Scientist: The target is a helix-turn-helix transcriptional regulator from Ruminococcus.

Target sequence: MPAKKITANDVISKRLRSIRAGNDITQAKIAKRLSMTQTAVSRWERQFGTMNAEQIVTYCKIIGANPEEIFAEYCRERSVRR

Starting minibinder: NDFLDFMLVIIERMLGKLKDNPQLYKEFSHIRRQIEELAKSPKNENQEEQVDKLTDQLEPVFEKGWKYMEEQEKEKEKQ

Backbone model:
């Protein structure tokens, strides 16, 4: 059987995790700043598509990512993985 | 999931940064209008395919916009 397919969401989730960790920002720090549980932040990171537009922009700003760049990557991955 | 809303929010952010580049502004505005028209349409099974088509059109335009903004930031540092 073929391996489970990687979605555009999976690629972006991994990218966001890499940026956050590369900037030494913990999920606990994000949770505290946004008044969320760490479990909720972990869900956002694993499931990029569960955030709305404002949440995505806010999350990217906190971890040091550019939301426009992340969006462009998502579009490319969505097209390639169709 | 409100992916069309996400597309519009991101495009509006780009348009705000591209006012001094009429060509790119026009390209982004064209795609924005198509997304707005799709957002007005009744939800149906074909919407996912239409979103994919718009995403394919948007990707190269975003690449140009992103590179332009990077170049403008470097120019500001020289002044």
């Amino acid at each position: 059987m073929p391996a489970k397919k990687i979605t555009a969401n999976d690629v972006i989730s991994k990218r966001l995790r890499s940026i956050r960790a590369g900037n030494d920002i913990t999920q606990a720090k994000i949770a505290k700043r946004l008044s969320m549980t760490q479990t909720a932040v972990s869900r956002w990171e694993r499931q990029f598509g569960t955030m709305n537009a404002e949440q995505i922009v806010t999350y990217c700003k906190i971890i040091g990512a550019n939301p426009e760049e992340i969006f462009a990557e998502y579009c490319r991955e969505r097209s390639v993985r169709r | 999931n409100d992916f069309l809303d996400f597309m519009l929010v991101i495009i509006e952010r780009m348009l705000g940064k591209l006012k001094d580049n009429p060509q790119l502004y026009k390209e982004f505005s064209h795609i924005r209008r198509q997304i707005e028209e799709l957002a007005k349409s009744p939800k149906n099974e074909n919407q996912e395919e239409q979103v994919d088509k718009l995403t394919d059109q948007l990707e190269p335009v975003f690449e140009k916009g992103w590179k332009y903004m990077e170049e403008q930031e470097k120019e500001k540092e020289k002044q």

Colleague: Every structure and change in binding here is a prediction, not a measurement.

Scientist: Does R13K/T55D make this a weaker binder?

Colleague: Yes, it is predicted to be much weaker. In the baseline, binder Arg13 on helix 1 lies against target Val57 and forms a salt bridge with target Glu68, while binder Thr55 on helix 3 touches target Cys75. The variant cannot be placed reliably, and neither edit can be blamed alone.

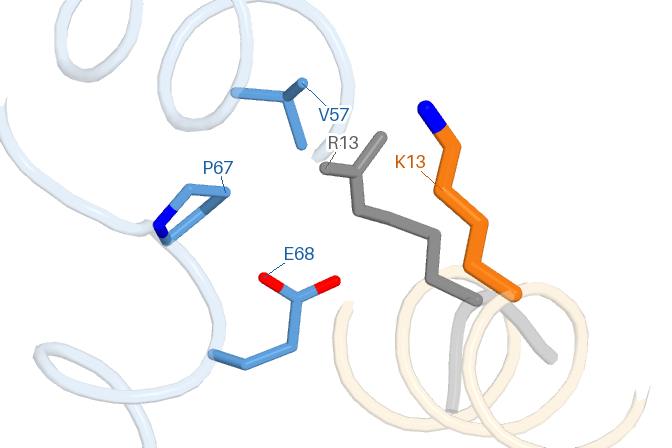
R13K overlaid on the baseline pose near target Val57, Pro67 and Glu68, with the old side chain gray, the new orange and target residues blue. The close-ups each come from a single predicted structure, whose polar contacts are dashed; the text counts only contacts that most of the models share.

Scientist: Say what R13L/W66Y does to the interaction.

Colleague: It is expected to loosen it. Leucine cannot keep binder Arg13's salt bridge, and tyrosine shrinks the ring of binder Trp66, which rests on target Asn66 and Glu69. The new pose is too uncertain to show which matters.

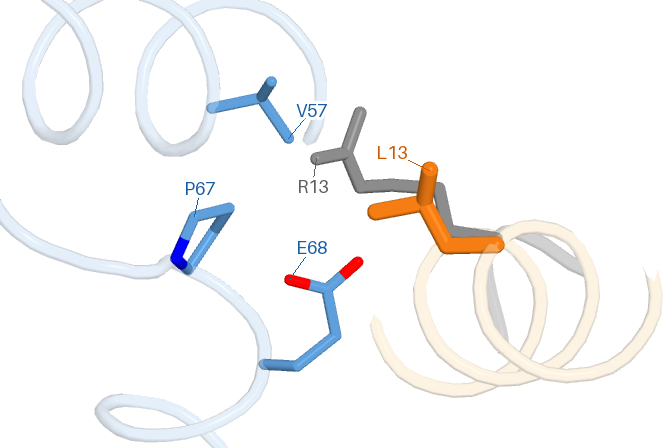
R13L overlaid on the baseline pose, with target Val57, Pro67 and Glu68.

Scientist: Is R13Y likely to hurt?

Colleague: Yes, predicted binding falls sharply. No dependable pose emerges, but a rigid, neutral ring is presumably a poor substitute for a flexible, positive side chain beside target Glu68.

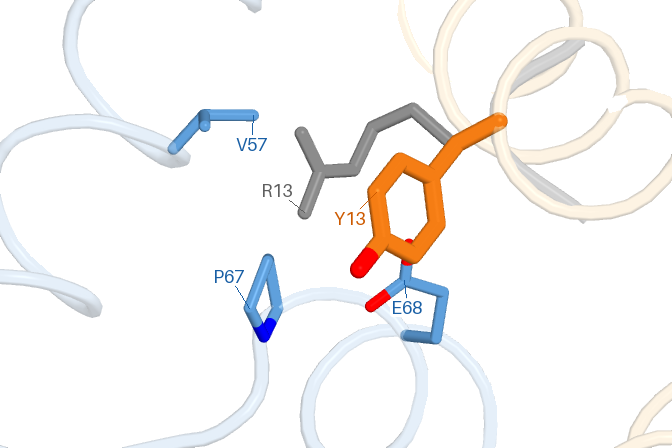
R13Y overlaid on the baseline pose, with target Val57, Pro67 and Glu68.

Scientist: Estimate whether R13K alone improves, impairs or maintains binding.

Colleague: It impairs predicted binding, again leaving the pose unsettled. Lysine keeps the charge, so arginine's longer reach or broad hydrogen-bonding tip may matter too. The drop is smaller than in the opening round, suggesting that T55D adds harm there.

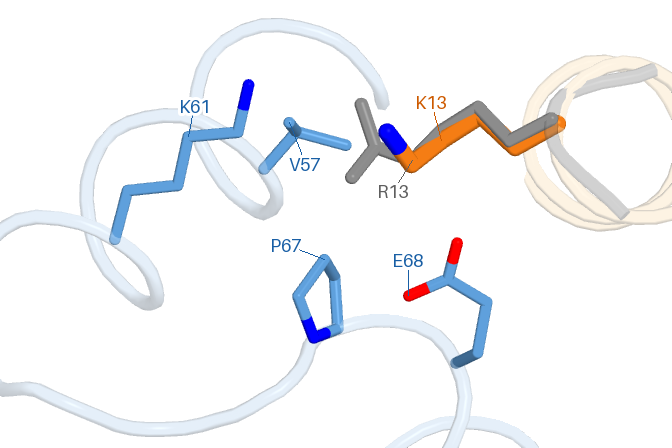
R13K with target Val57, Lys61, Pro67 and Glu68.

Scientist: Does V9T/W66I weaken the binder?

Colleague: No, it is modelled as much stronger and becomes the baseline. Binder Thr9 touches target Ala53 as valine does, while Ile66 gives up tryptophan's steady target contacts. Binder Phe3 gains target Cys75 and binder Phe6 trades target Ala53 for Tyr74, though binder Asp52 loses its salt bridge to target Arg78. These mixed shifts don't clearly explain the gain.

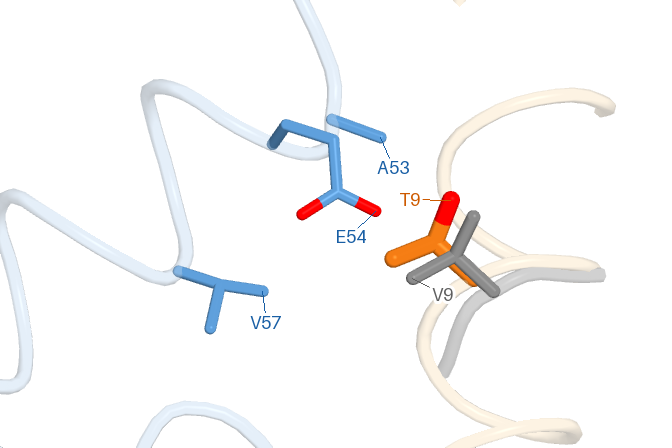
V9T with target Ala53, Glu54 and Val57.

Scientist: What does T9V/K17R do to the interaction?

Colleague: Nothing notable in the prediction, so the baseline stays. Valine still touches target Ala53, and arginine keeps binder Lys17's salt bridge to target Glu68. This hints that W66I drives the previous gain, although K17R could mask a cost of losing threonine.

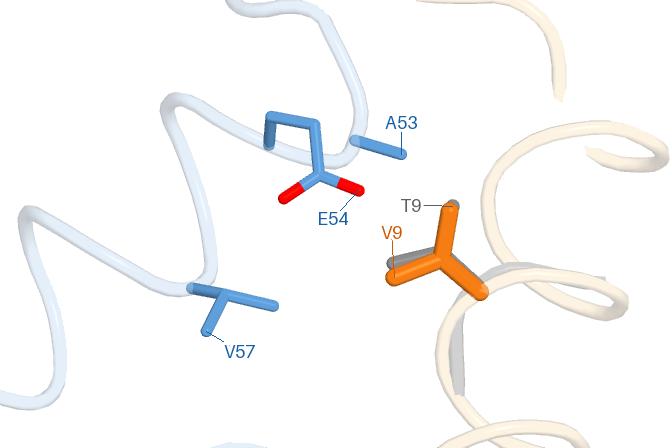
T9V with target Ala53, Glu54 and Val57.

Scientist: Could you tell me whether N1M is likely to hurt?

Colleague: It is actually predicted to help, and is carried forward. Asn1, at the binder's tip, has no stable partner. Methionine settles against target Phe48, Gly49 and Tyr74, with a hydrogen bond between its backbone and Gly49's. Covering that aromatic patch with a nonpolar side chain plausibly extends the interface.

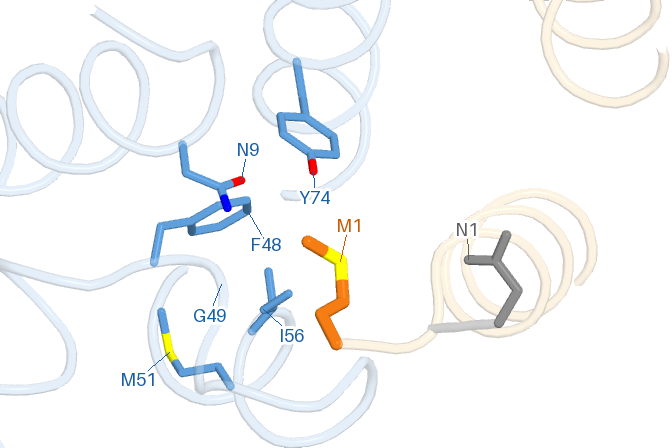
N1M with the old binder overlaid on the new pose, near target Phe48, Gly49 and Tyr74.

Scientist: Would E59H improve, impair or maintain binding?

Colleague: It greatly impairs computed binding. Binder Glu59 on helix 3 only grazes target Arg76, whereas histidine lies against both Cys75 and Arg76. Meanwhile, binder Met1 shifts from target Gly49 and Tyr74 toward Asn52, Ala53 and Ile56, and binder Phe3 loses target Cys75. That rearrangement may cost more than the local change.

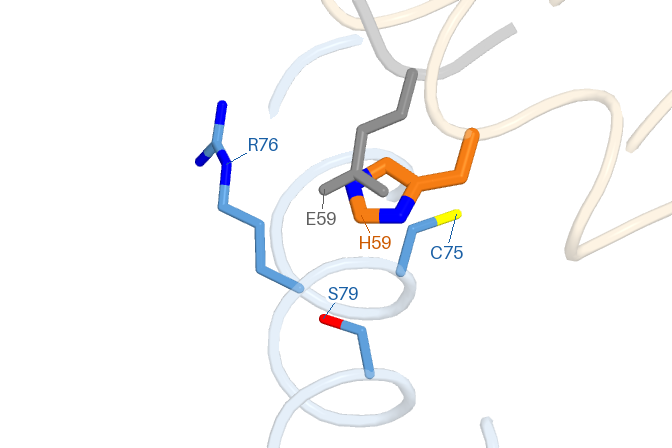
E59H with target Cys75, Arg76 and Ser79.

Scientist: Does F62E/I66A make the binder weaker?

Colleague: No, predicted binding is about unchanged, and the baseline stands. Binder Phe62 rests on target Glu68, Phe71 and Ala72, while glutamate merely brushes Glu68. Alanine drops the contact that binder Ile66 makes with target Glu69 in this baseline. This stretch of helix 3 seems to contribute less than its contacts suggest.

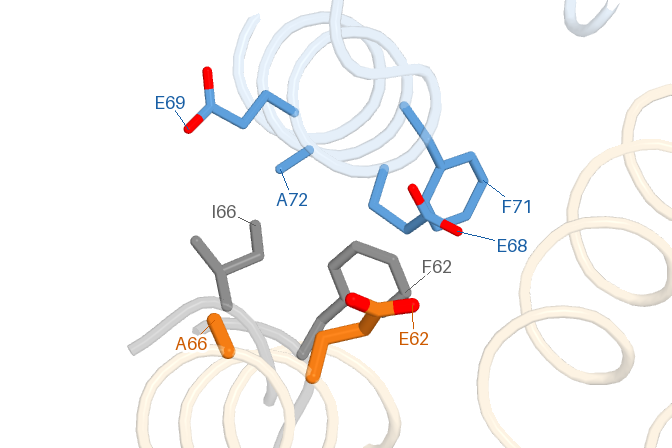
F62E/I66A with target Glu68, Glu69, Phe71 and Ala72.

Scientist: Say what F6L/E75L does.

Colleague: The modelled interaction holds, and neither edit is kept. Binder Phe6 sits among target Phe48, Ala53, Ile56, Phe71 and Tyr74. Leucine loses Phe48 but retains the rest, apparently filling enough of this hydrophobic site. Binder position 75 has no lasting target contact either way.

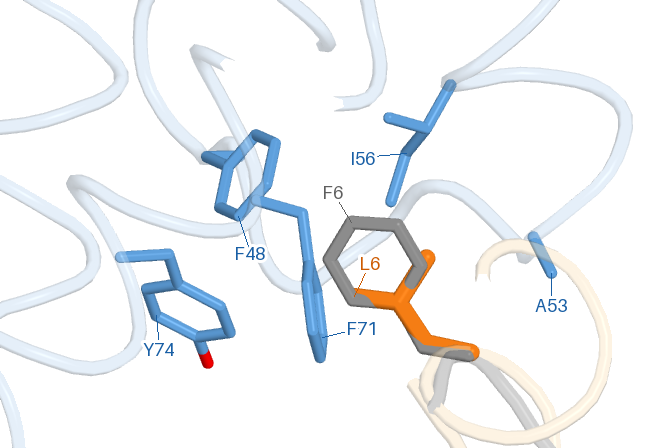
F6L with target Phe48, Ala53, Ile56, Phe71 and Tyr74.

Scientist: Is F3Y/D56S likely to harm the interaction?

Colleague: Yes, the predicted harm is large. Tyrosine keeps binder Phe3's contacts with target Phe71, Tyr74, Cys75 and Arg78, while serine removes binder Asp56's salt bridge to target Arg82. The cost could come from that lost charge pair, from accommodating tyrosine's hydroxyl, or both.

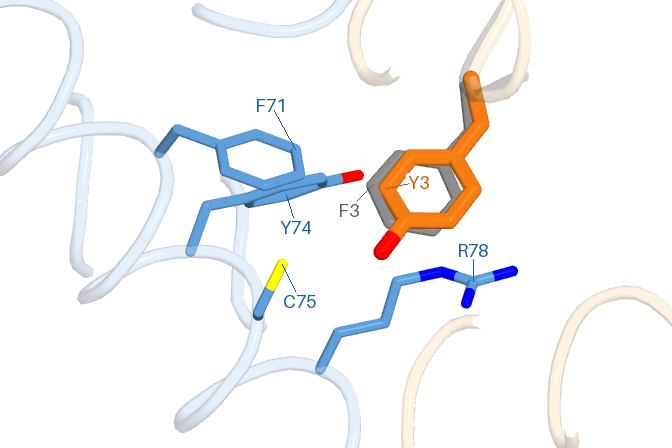
F3Y with target Phe71, Tyr74, Cys75 and Arg78.

Scientist: Estimate how F6M affects binding.

Colleague: It is expected to impair it severely. Methionine keeps target Ile56, Phe71 and Tyr74 but loses Phe48 and Ala53. Since leucine retains Ala53 and is tolerated, a ring or branched side chain may fill this site better than a slender, flexible one.

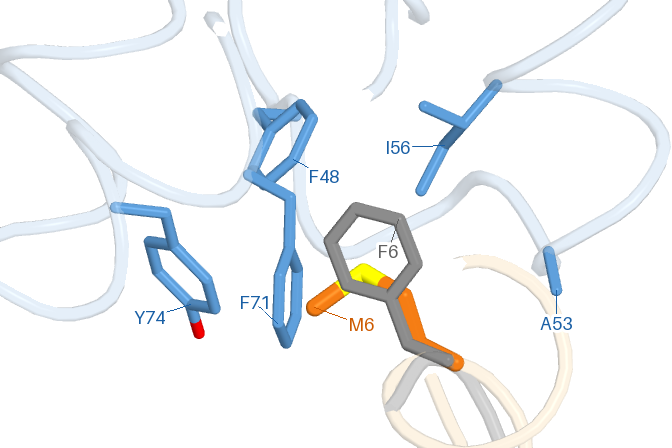
F6M with target Phe48, Ala53, Ile56, Phe71 and Tyr74.

Scientist: Does Q79N weaken binding?

Colleague: No, computed binding is much the same, so the baseline stays. Neither amide side chain engages the target steadily from the binder's far end.

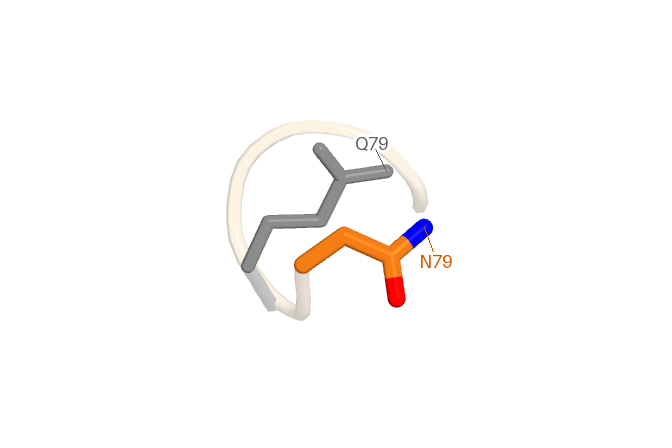
Q79N, with no target residue near enough to draw.

Scientist: What does R13K/K17I do to the interaction?

Colleague: It loosens it in the prediction. Binder Lys13 still touches target Val57 and remains near the like charge of target Lys61, but the salt bridges from binder positions 13 and 17 to target Glu68 vanish. Ile17 hardly reaches that glutamate. Leaving its charge unpaired is a likely cause.

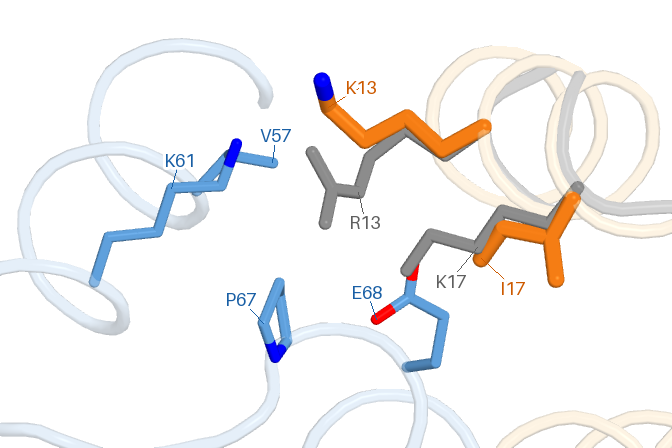
R13K/K17I with target Val57, Lys61, Pro67 and Glu68.

Scientist: Can you tell me whether I10M is likely to hurt?

Colleague: It is predicted to help, and joins the baseline. Midway along helix 1, methionine meets the same target residues as isoleucine: Pro67, Glu68 and Phe71. Binder Ile66 also gains target Glu68. The longer side chain may fit this surface more closely, though its unchanged partners don't establish that.

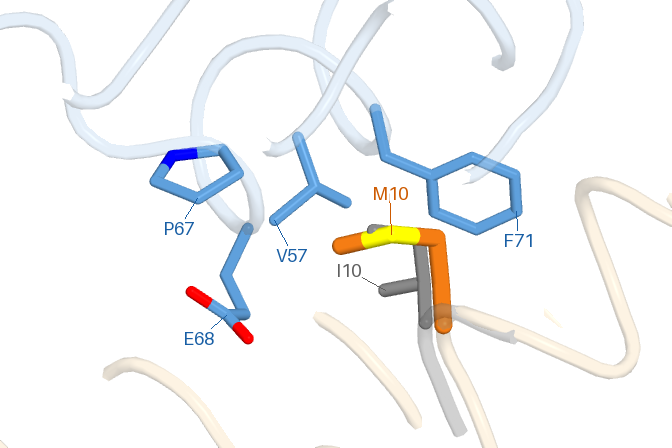
I10M with target Val57, Pro67, Glu68 and Phe71.

Scientist: On this baseline, does E59H improve, impair or maintain binding?

Colleague: It maintains predicted binding and isn't adopted. Binder Glu59 now lies against target Cys75 and Arg76, and histidine adds Ala72. This time binder Met1 keeps its partners, which fits the idea that the earlier loss comes from rearrangement. An edit's effect can depend on the surrounding design.

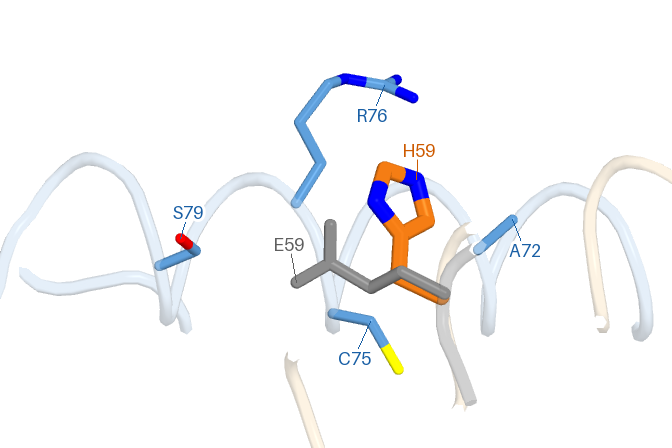
E59H with target Ala72, Cys75, Arg76 and Ser79.

Scientist: Does M10A make a weaker binder?

Colleague: Yes, far weaker as modelled. Alanine still touches target Phe71 but falls short of Pro67 and Glu68, and binder Ile66 loses target Glu68 too. A lone methyl group probably leaves a gap that methionine or isoleucine fills.

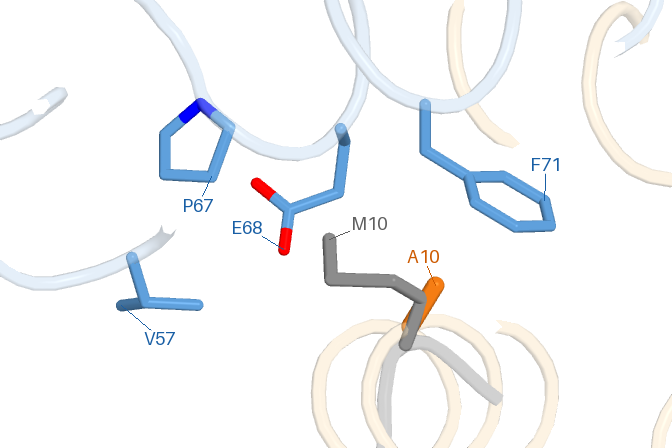
M10A with target Val57, Pro67, Glu68 and Phe71.

Scientist: Say what T55E does to the interaction.

Colleague: Nothing notable is predicted, so threonine stays. Glutamate keeps the contact with target Cys75 and adds salt bridges to target Arg78 and Arg82. Such pairs may only just repay the cost of shedding water and fixing flexible side chains in place.

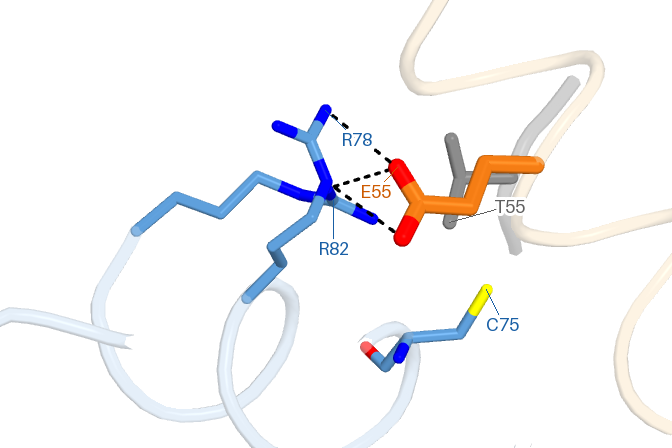
T55E with target Cys75, Arg78 and Arg82.

Scientist: Is D52N likely to hurt?

Colleague: No, the interaction is expected to stay about the same, and the baseline remains. Binder Asp52 on helix 3 forms a salt bridge with target Arg82. Asparagine stays against that arginine and makes a backbone hydrogen bond with it, which may offset the lost charge.

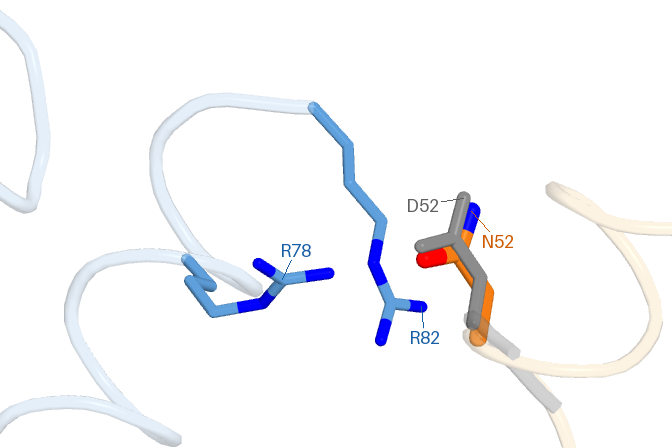
D52N with target Arg78 and Arg82.

Scientist: Which design comes out best overall?

Colleague: The one carrying N1M/V9T/I10M/W66I, which is predicted to bind far better than the start and has a confidently modelled interface.

Its sequence: MDFLDFMLTMIERMLGKLKDNPQLYKEFSHIRRQIEELAKSPKNENQEEQVDKLTDQLEPVFEKGIKYMEEQEKEKEKQ

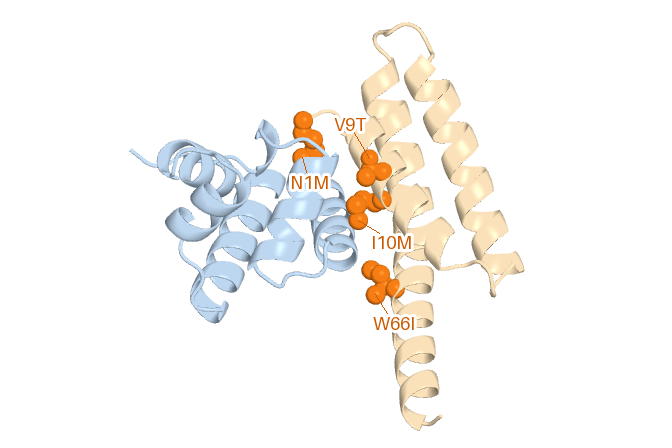
The whole final complex, with the target pale blue, the binder pale orange and side chains that differ from the start as orange spheres.

Scientist: What does this target want from a binder?

Colleague: The predictions favor a well-filled hydrophobic face along the binder's tip and helix 1. That means methionine at position 1 against target Phe48 and Tyr74, phenylalanine or perhaps leucine at 6 against target Ala53, Ile56 and Phe71, and methionine at 10 against target Pro67, Glu68 and Phe71. Beside this face, they favor binder Arg13 paired with target Glu68, accompanied by lysine or arginine at 17.

On helix 3, they favor isoleucine over tryptophan at 66, at least alongside Thr9. Binder positions 62 and 66 tolerate losing bulk together, and neither extra salt bridges at 55 nor a neutral residue at 52 changes much. The predictions argue against lysine, leucine or tyrosine at 13, alanine at 10 and methionine at 6. Binder Phe3 and Asp56 are safest kept, since changing them together is costly, and histidine at 59 is neutral at best.